# Designing a nanobody against an iron-sulfur cluster biosynthesis family protein from Bacillaceae

Target sequence: MNIYITESAETELLSRRPELTSNLLLIKFDIDGCGCVVSGVSKLIEVKEISEGEELLLCNSKCLKVAVQTQYKWAYDNTIIIEYSTTAKMFQLKSPNEMLNPRMMFVPLV

Starting nanobody, numbered sequentially along the chain: DVQLQASGGGSVQAGGSLRLSCVASQNLSDSITMGWYRQVPGSQRERVALIRDEHVIIAGSVEGRFTISRDNAKNSIYLQMNNLKPEDSAVYYCRAWDDDDYWGQGTQVTVSS

Backbone model:
Amino acid sequence: MNIYITESAETELLSRRPELTSNLLLIKFDIDGCGCVVSGVSKLIEVKEISEGEELLLCNSKCLKVAVQTQYKWAYDNTIIIEYSTTAKMFQLKSPNEMLNPRMMFVPLV
Amino acid sequence: DVQLQASGGGSVQAGGSLRLSCVASQNLSDSITMGWYRQVPGSQRERVALIRDEHVIIAGSVEGRFTISRDNAKNSIYLQMNNLKPEDSAVYYCRAWDDDDYWGQGTQVTVSS
Repeated sequence: MNIYITESAETELLSRRPELTSNLLLIKFDIDGCGCVVSGVSKLIEVKEISEGEELLLCNSKCLKVAVQTQYKWAYDNTIIIEYSTTAKMFQLKSPNEMLNPRMMFVPLV
Repeated sequence: DVQLQASGGGSVQAGGSLRLSCVASQNLSDSITMGWYRQVPGSQRERVALIRDEHVIIAGSVEGRFTISRDNAKNSIYLQMNNLKPEDSAVYYCRAWDDDDYWGQGTQVTVSS
């Protein structure tokens, strides 16, 4: 499983958080639901290190590292894409042919 | 070779309900991922809901209004769509995948205000 970060997304992320050269990004599902139902709202979260149950993806960026939750890998295609839409002013999570989250929030470290 | 047939689309007024069905041509394991996607002409296909085993992921835009379910006896998944809005108008596709990737031909949903 690999991830591609577009030039617009990399530029926007590093502009907001230069610390991402030393920190990591985690694509995380919001798990506010009860039982076996998980909100499909994925967030892009800045973290200092990955935890148990999280794994790094093969990434095209030399500067950024991206991880996912291992238990939810089944919800992704083999290739996923982080895009930044300058029109919508939003990050987007895609696969090559599908939109996965048109409005993906970036959550920096406090 | 697995074939998927989506049905149940139609025209409905805003606030209405529809139930989509997707039937697989052969028995599928609970461990295969199945789901619903939708596409408006000129836009990229959007993920709506996924199901694998007993786990469900639902898109934020339809959470609380749409429900995905599976009936293994009928080799089918369903999308119950309640409180429909004009922005839900699209062609809805079902998908099943593991090592291979299978798509249905789609069913049109049209919601008028």

All structures and changes in binding described here were predicted, not measured.

## Design 1: I57V and R95Y

In the starting binder, I57 of CDR2 lay against the target's F29 and W74, while R95 of CDR3 formed a salt bridge with the target's D77. With I57V and R95Y, computed binding went down sharply, and the starting design remained the running best.

No reliable complex emerged to inspect. Valine may have underfilled the space by the aromatic rings, but tyrosine's bulk and lack of charge could also have mattered.

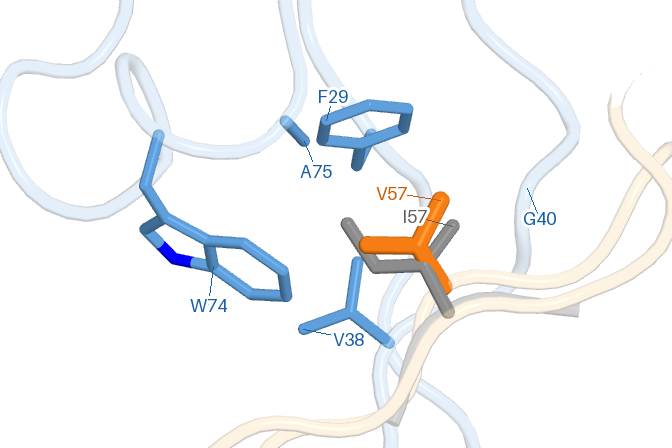
The I57V edit near target F29, W74 and A75, with the old side chain gray, the new one orange and target residues blue. Only one of the repeated predictions is pictured each time, with dashes for its possible hydrogen bonds; only those that persist from model to model count as bonds in the text.

## Design 2: T33D, R52F, E54L and I57F

Binder T33 in CDR1, along with R52 and I57 in CDR2, touched the target's W74. I57 also met target F29, and binder E54 only grazed target C36. The combination of T33D, R52F, E54L and I57F was predicted to be severely damaging and was dropped.

The model could not place this binder with confidence. A carboxylate and two phenyl rings around one tryptophan might have been hard to accommodate, though no individual edit could be blamed.

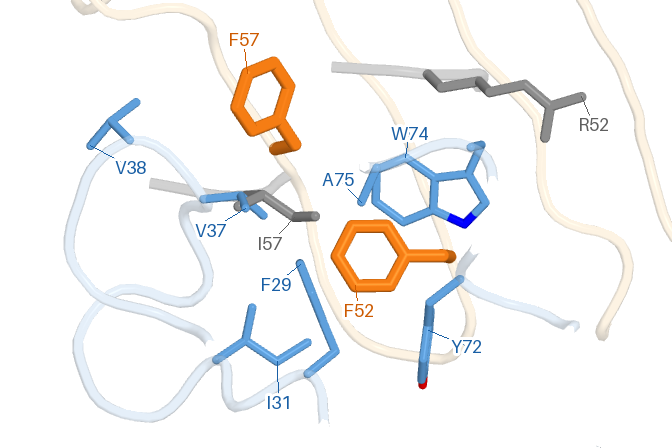
Binder edits I57F and R52F with target F29, Y72, W74 and A75.

## Design 3: R95T

R95T alone replaced the CDR3 arginine that paired with the target's D77. It was computed to be favorable, and this design became the running best.

Threonine made no persistent contact with the target, so the contacts did not explain the gain. They did suggest that the salt bridge was dispensable here, as can happen when a charged pair barely repays the cost of shedding water.

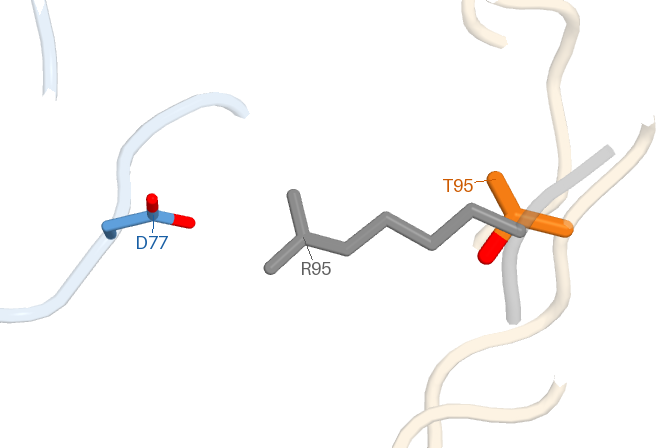
The binder's R95T edit and target D77.

## Design 4: T33S, L50F and H55F

Binder T33, L50 and H55 all rested on the target's W74, with L50 also reaching target A75. Carrying T33S, L50F and H55F, the nanobody was predicted to bind far more weakly than the running best, which stood.

Its placement was too uncertain to assign contacts. Serine removed a methyl group while the phenylalanines added bulk, possibly spoiling the fit around the tryptophan.

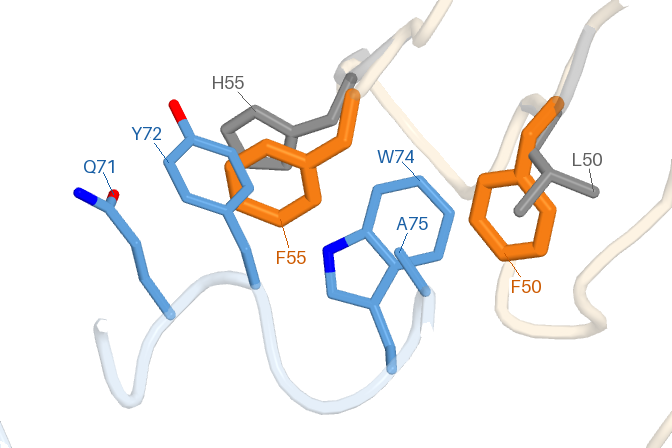
L50F and H55F overlaid on the earlier design's pose, with target Q71, Y72, W74 and A75.

## Design 5: T33I, R52I and I58N

This design made T33I and R52I, at two binder positions touching target W74, and I58N, where the CDR2 backbone hydrogen-bonded to target G40. Together they were computed to be strongly unfavorable, and none was kept.

There was no dependable binding pose. Extra hydrophobicity near W74 was apparently not enough. The branched isoleucines may have fitted poorly, or asparagine may have altered the backbone that met G40.

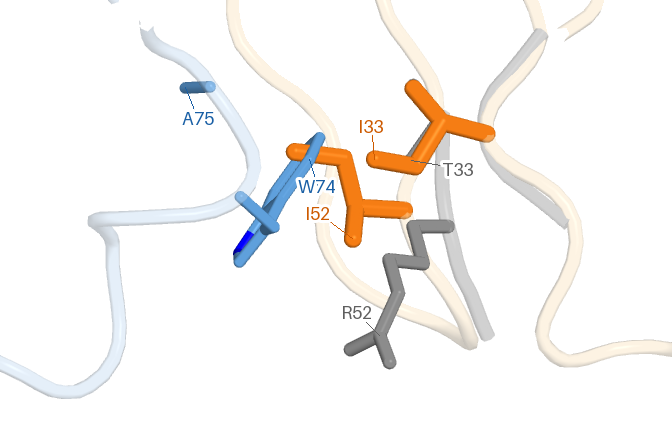
T33I and R52I superimposed on the earlier design's pose, beside target W74 and A75.

## Design 6: L50F and V56S

Binder L50 sat against target W74 and A75. Binder V56 touched target V37 and shared a backbone hydrogen bond with target V38. Pairing L50F with V56S was predicted to weaken binding greatly, leaving the running best unchanged.

No convincing complex was obtained. Phenylalanine might have crowded the target's helix at W74, while serine offered little nonpolar surface to V37.

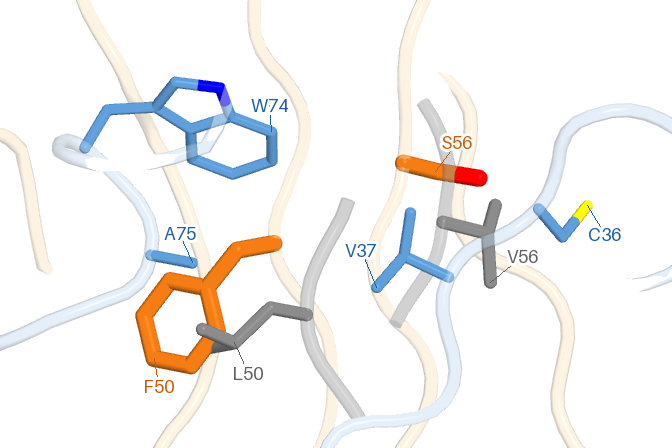
Binder edits V56S and L50F with target C36, V37, W74 and A75.

## Design 7: I51V, H55S and I57L

I51V, H55S and I57L all fell in CDR2. The original I51 barely reached target W74, H55 leaned on it, and I57 contacted both it and target F29. Computed binding fell steeply, and the edits were discarded.

The binder's position could not be resolved. Leucine matches isoleucine in size but branches differently, which might matter in a snug site. Losing the histidine ring was another possible cause.

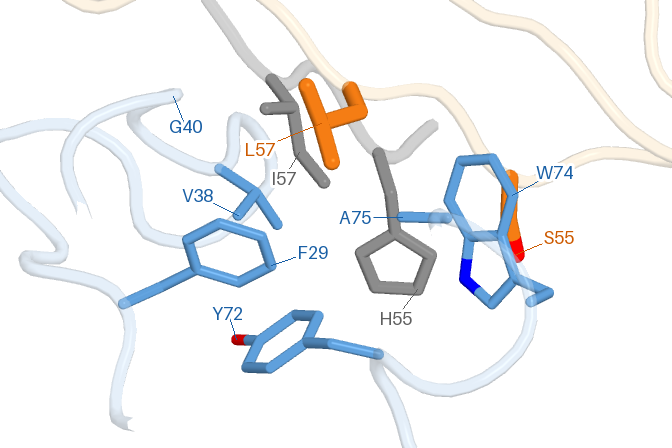
I57L and H55S in the binder, with target F29, Y72, W74 and A75.

## Design 8: R52Y, V56Q, I57M and I58T

Binder R52 touched target W74, and I57 touched target F29 and W74. On either side of I57, V56 and I58 made backbone hydrogen bonds to target V38 and G40, with V56 also contacting V37. The set R52Y, V56Q, I57M and I58T was predicted to be highly damaging and was not carried forward.

The prediction gave no trustworthy pose. Valine and isoleucine favor an extended backbone, so replacing three in a row may have loosened the pairing with the target's loop.

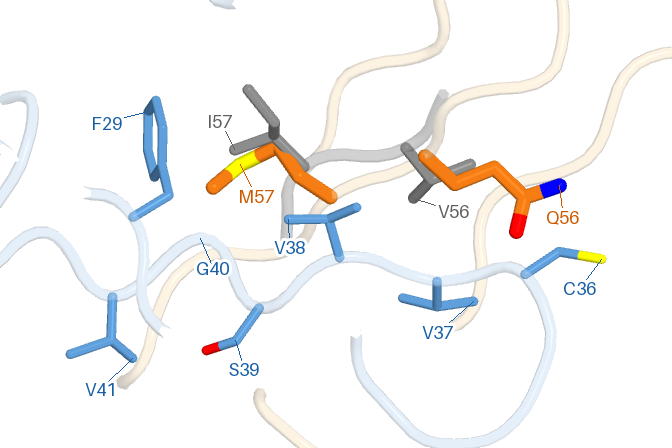
I57M and V56Q laid onto the earlier design's pose, with target F29 and the loop from C36 to V41.

## Design 9: H55E, V56I and W97R

Binder H55 lay on target W74, V56 met target V37 and the V38 backbone, and W97 in CDR3 only brushed target W74 and D77. With H55E, V56I and W97R, the nanobody was predicted to bind more tightly and became the running best.

E55 stayed against W74 and hydrogen-bonded to it and to target Q71. I56 still touched V37, although the backbone bond to V38 was gone. R97 formed a salt bridge with D77. The new polar contacts plausibly helped, but the edits were not tested separately.

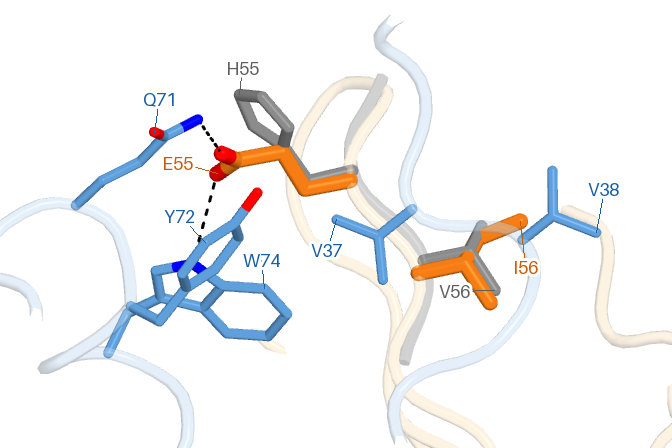
Binder edits H55E and V56I with target V37, V38, Q71, Y72 and W74.

## Design 10: L50F, E54R and I58P

Binder L50 contacted target W74 and A75. E54 had only a glancing contact with target C36, as did I58 with the target's loop from V38 to V41. L50F, E54R and I58P sent computed binding far down and were set aside.

No pose was credible enough to interpret. Proline removes a backbone hydrogen-bond donor and could have distorted CDR2. L50F had also appeared in two other heavy predicted losses, making it suspect, though it was never isolated.

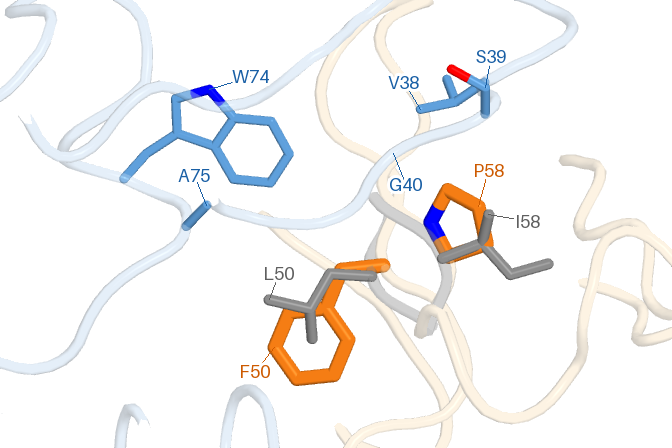
I58P and L50F in the binder, with target V38, S39, G40, W74 and A75.

## Design 11: T33D and I57E

T33D and I57E put acidic side chains where binder T33 had touched target W74 and I57 had touched F29 and W74. The pair was computed to be very unfavorable, so the running best stayed.

The model settled on no clear arrangement. Burying carboxylates against aromatic faces is costly, and these positions probably lacked the polar partners available to binder E55.

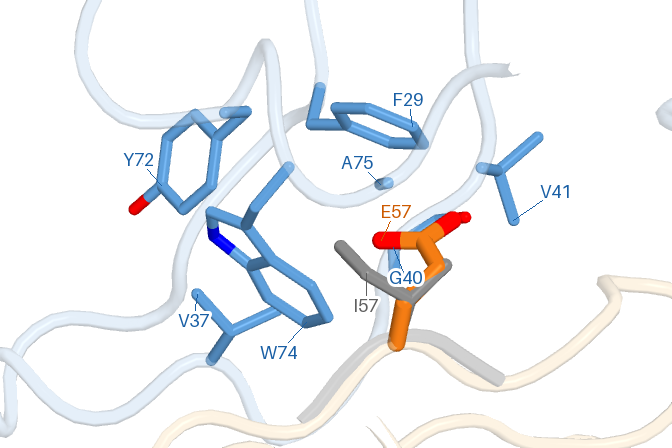
I57E placed on the earlier design's pose, among target F29, V37, V41, Y72 and W74.

## Design 12: R52H and D101V

Binder R52 rested on target W74, whereas D101 in CDR3 had no lasting target contact. R52H with D101V was predicted to be advantageous, giving a new running best.

H52 kept the contact with W74, V101 stayed clear of the target, and the binder's framework Q44 lost its contact with target N97. Histidine's compact ring may have suited the tryptophan, or valine may have acted indirectly, but the contacts offered no clear explanation.

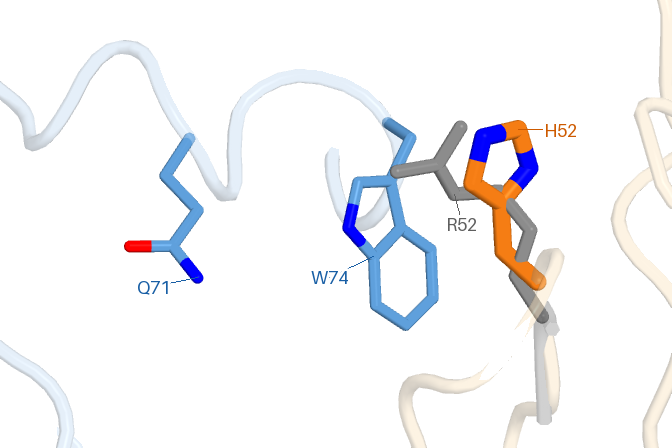
The binder's R52H edit with target Q71 and W74.

## Design 13: T95R

T95R restored arginine at a CDR3 position where threonine had no consistent target contact. The edit was predicted to be tolerated, with binding about unchanged, and the running best kept T95.

R95 regained its salt bridge with target D77. Binder R97 added a hydrogen bond to the target's Y76 backbone, and binder Q44 and W103 gained contacts with target M99 and E98, respectively. As in design 3, the salt bridge from position 95 appeared to offer no net benefit.

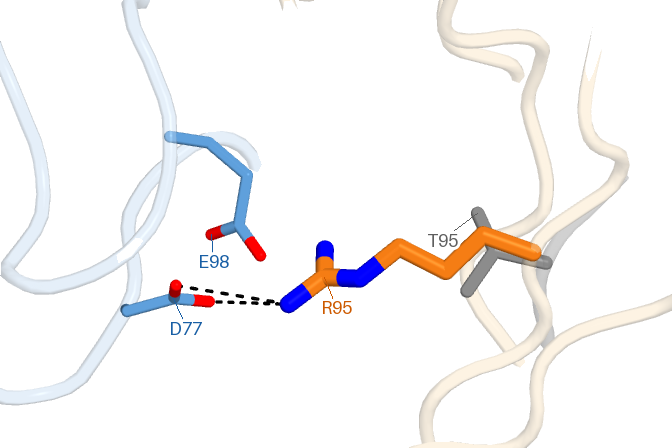
The binder's T95R edit with target D77 and E98.

## Design 14: T33V, E55Q, T95R and D100G

Binder T33 touched target W74, and E55 lay against target Q71, Y72 and W74, hydrogen-bonding to Q71 and W74. Binder T95 and D100 made no stable target contact. T33V, E55Q, T95R and D100G were together predicted to strengthen binding, and this became the running best.

V33 and Q55 both contacted W74, with Q55 keeping that hydrogen bond but losing Q71 and Y72. R95 paired with target D77, and G100 remained uninvolved. Binder I57 now reached target A75, and R97 hydrogen-bonded to the backbone of target W74 and Y76.

Valine is shaped like threonine but nonpolar, which may have suited the indole. Removing two acidic residues could also have eased the approach to D77. T95R alone had been neutral, so the gain probably involved the other edits.

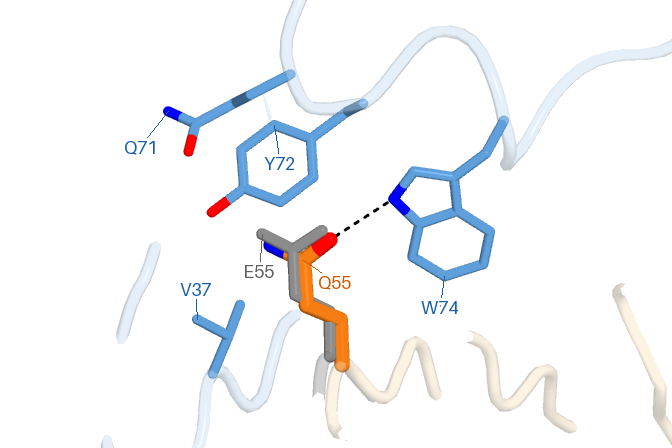
The binder's E55Q edit with target V37, Q71, Y72 and W74.

## Design 15: L50V, I56V, I57F and A59P

Binder L50 touched target W74 and A75, and I57 met both of those plus F29 and S39. Binder I56 skimmed target V37 to S39, and A59 skimmed G40. L50V, I56V, I57F and A59P were predicted to weaken binding drastically and were not retained.

The complex could not be modelled confidently. Valine at 56 had been present in earlier running bests, so resizing the side chains at 50 and 57, or introducing proline, seemed likelier causes.

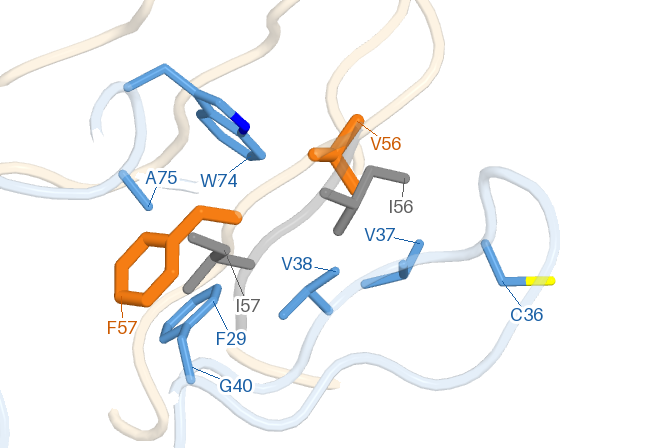
Binder edits I57F and I56V with target F29, V37, V38, W74 and A75.

## Design 16: H52R and D99S

Binder H52 lay against target W74, while D99 in CDR3 had no regular target contact. After H52R and D99S, computed binding was essentially level, and the running best was retained.

R52 also touched W74, S99 stayed out of the interface, and binder I57 lost its contact with target A75. Either histidine or arginine seemed acceptable at 52, which cautioned against crediting design 12's gain to histidine alone.

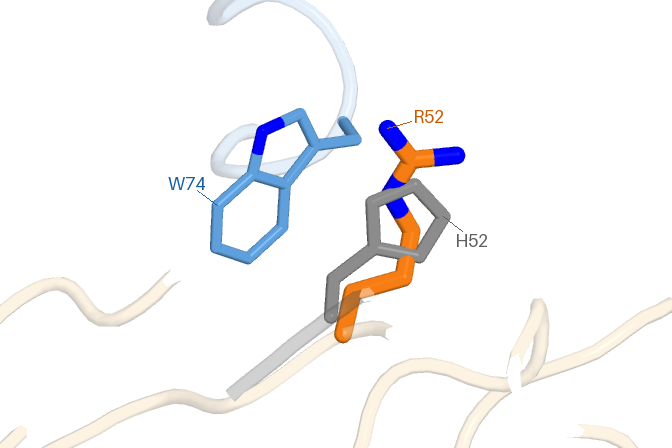
The binder's H52R edit beside target W74.

## The final design and the target's preferences

Design 14 was best overall, with a confidently modelled interface and much tighter predicted binding than the start. Its net edits were T33V, R52H, H55Q, V56I, W97R, D100G and D101V.

Final sequence: DVQLQASGGGSVQAGGSLRLSCVASQNLSDSIVMGWYRQVPGSQRERVALIHDEQIIIAGSVEGRFTISRDNAKNSIYLQMNNLKPEDSAVYYCRARDDGVYWGQGTQVTVSS

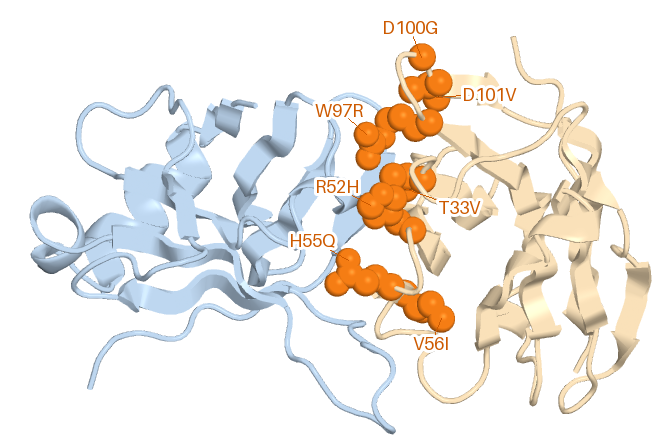
The whole final complex, with the target pale blue, the binder pale orange and side chains that differ from the start as orange spheres.

The predictions favored a close fit around the target's W74, supplied by binder positions 33, 50, 52, 55 and 57. That meant a small branched residue at 33, leucine at 50, histidine or arginine at 52, a hydrogen-bonding glutamine or glutamate at 55, and isoleucine at 57, which also reached target F29. Along the target's V37 to G40 loop, they favored valine or isoleucine at binder 56 and isoleucine at 58, whose backbone bonded to G40.

Arginine at binder 97 suited target D77 and the nearby backbone, while arginine at 95 was optional. The unedited framework residues Y37 and Q44 to R47 held the target's N97 to L100 segment, partly through backbone hydrogen bonds to M99.

The predictions argued against replacing binder L50, I57 or I58, placing aspartate at 33, adding aromatic bulk at 52 or 55, and putting proline at 58 or 59. All these edits came in combinations, so each remained a warning rather than an established cause.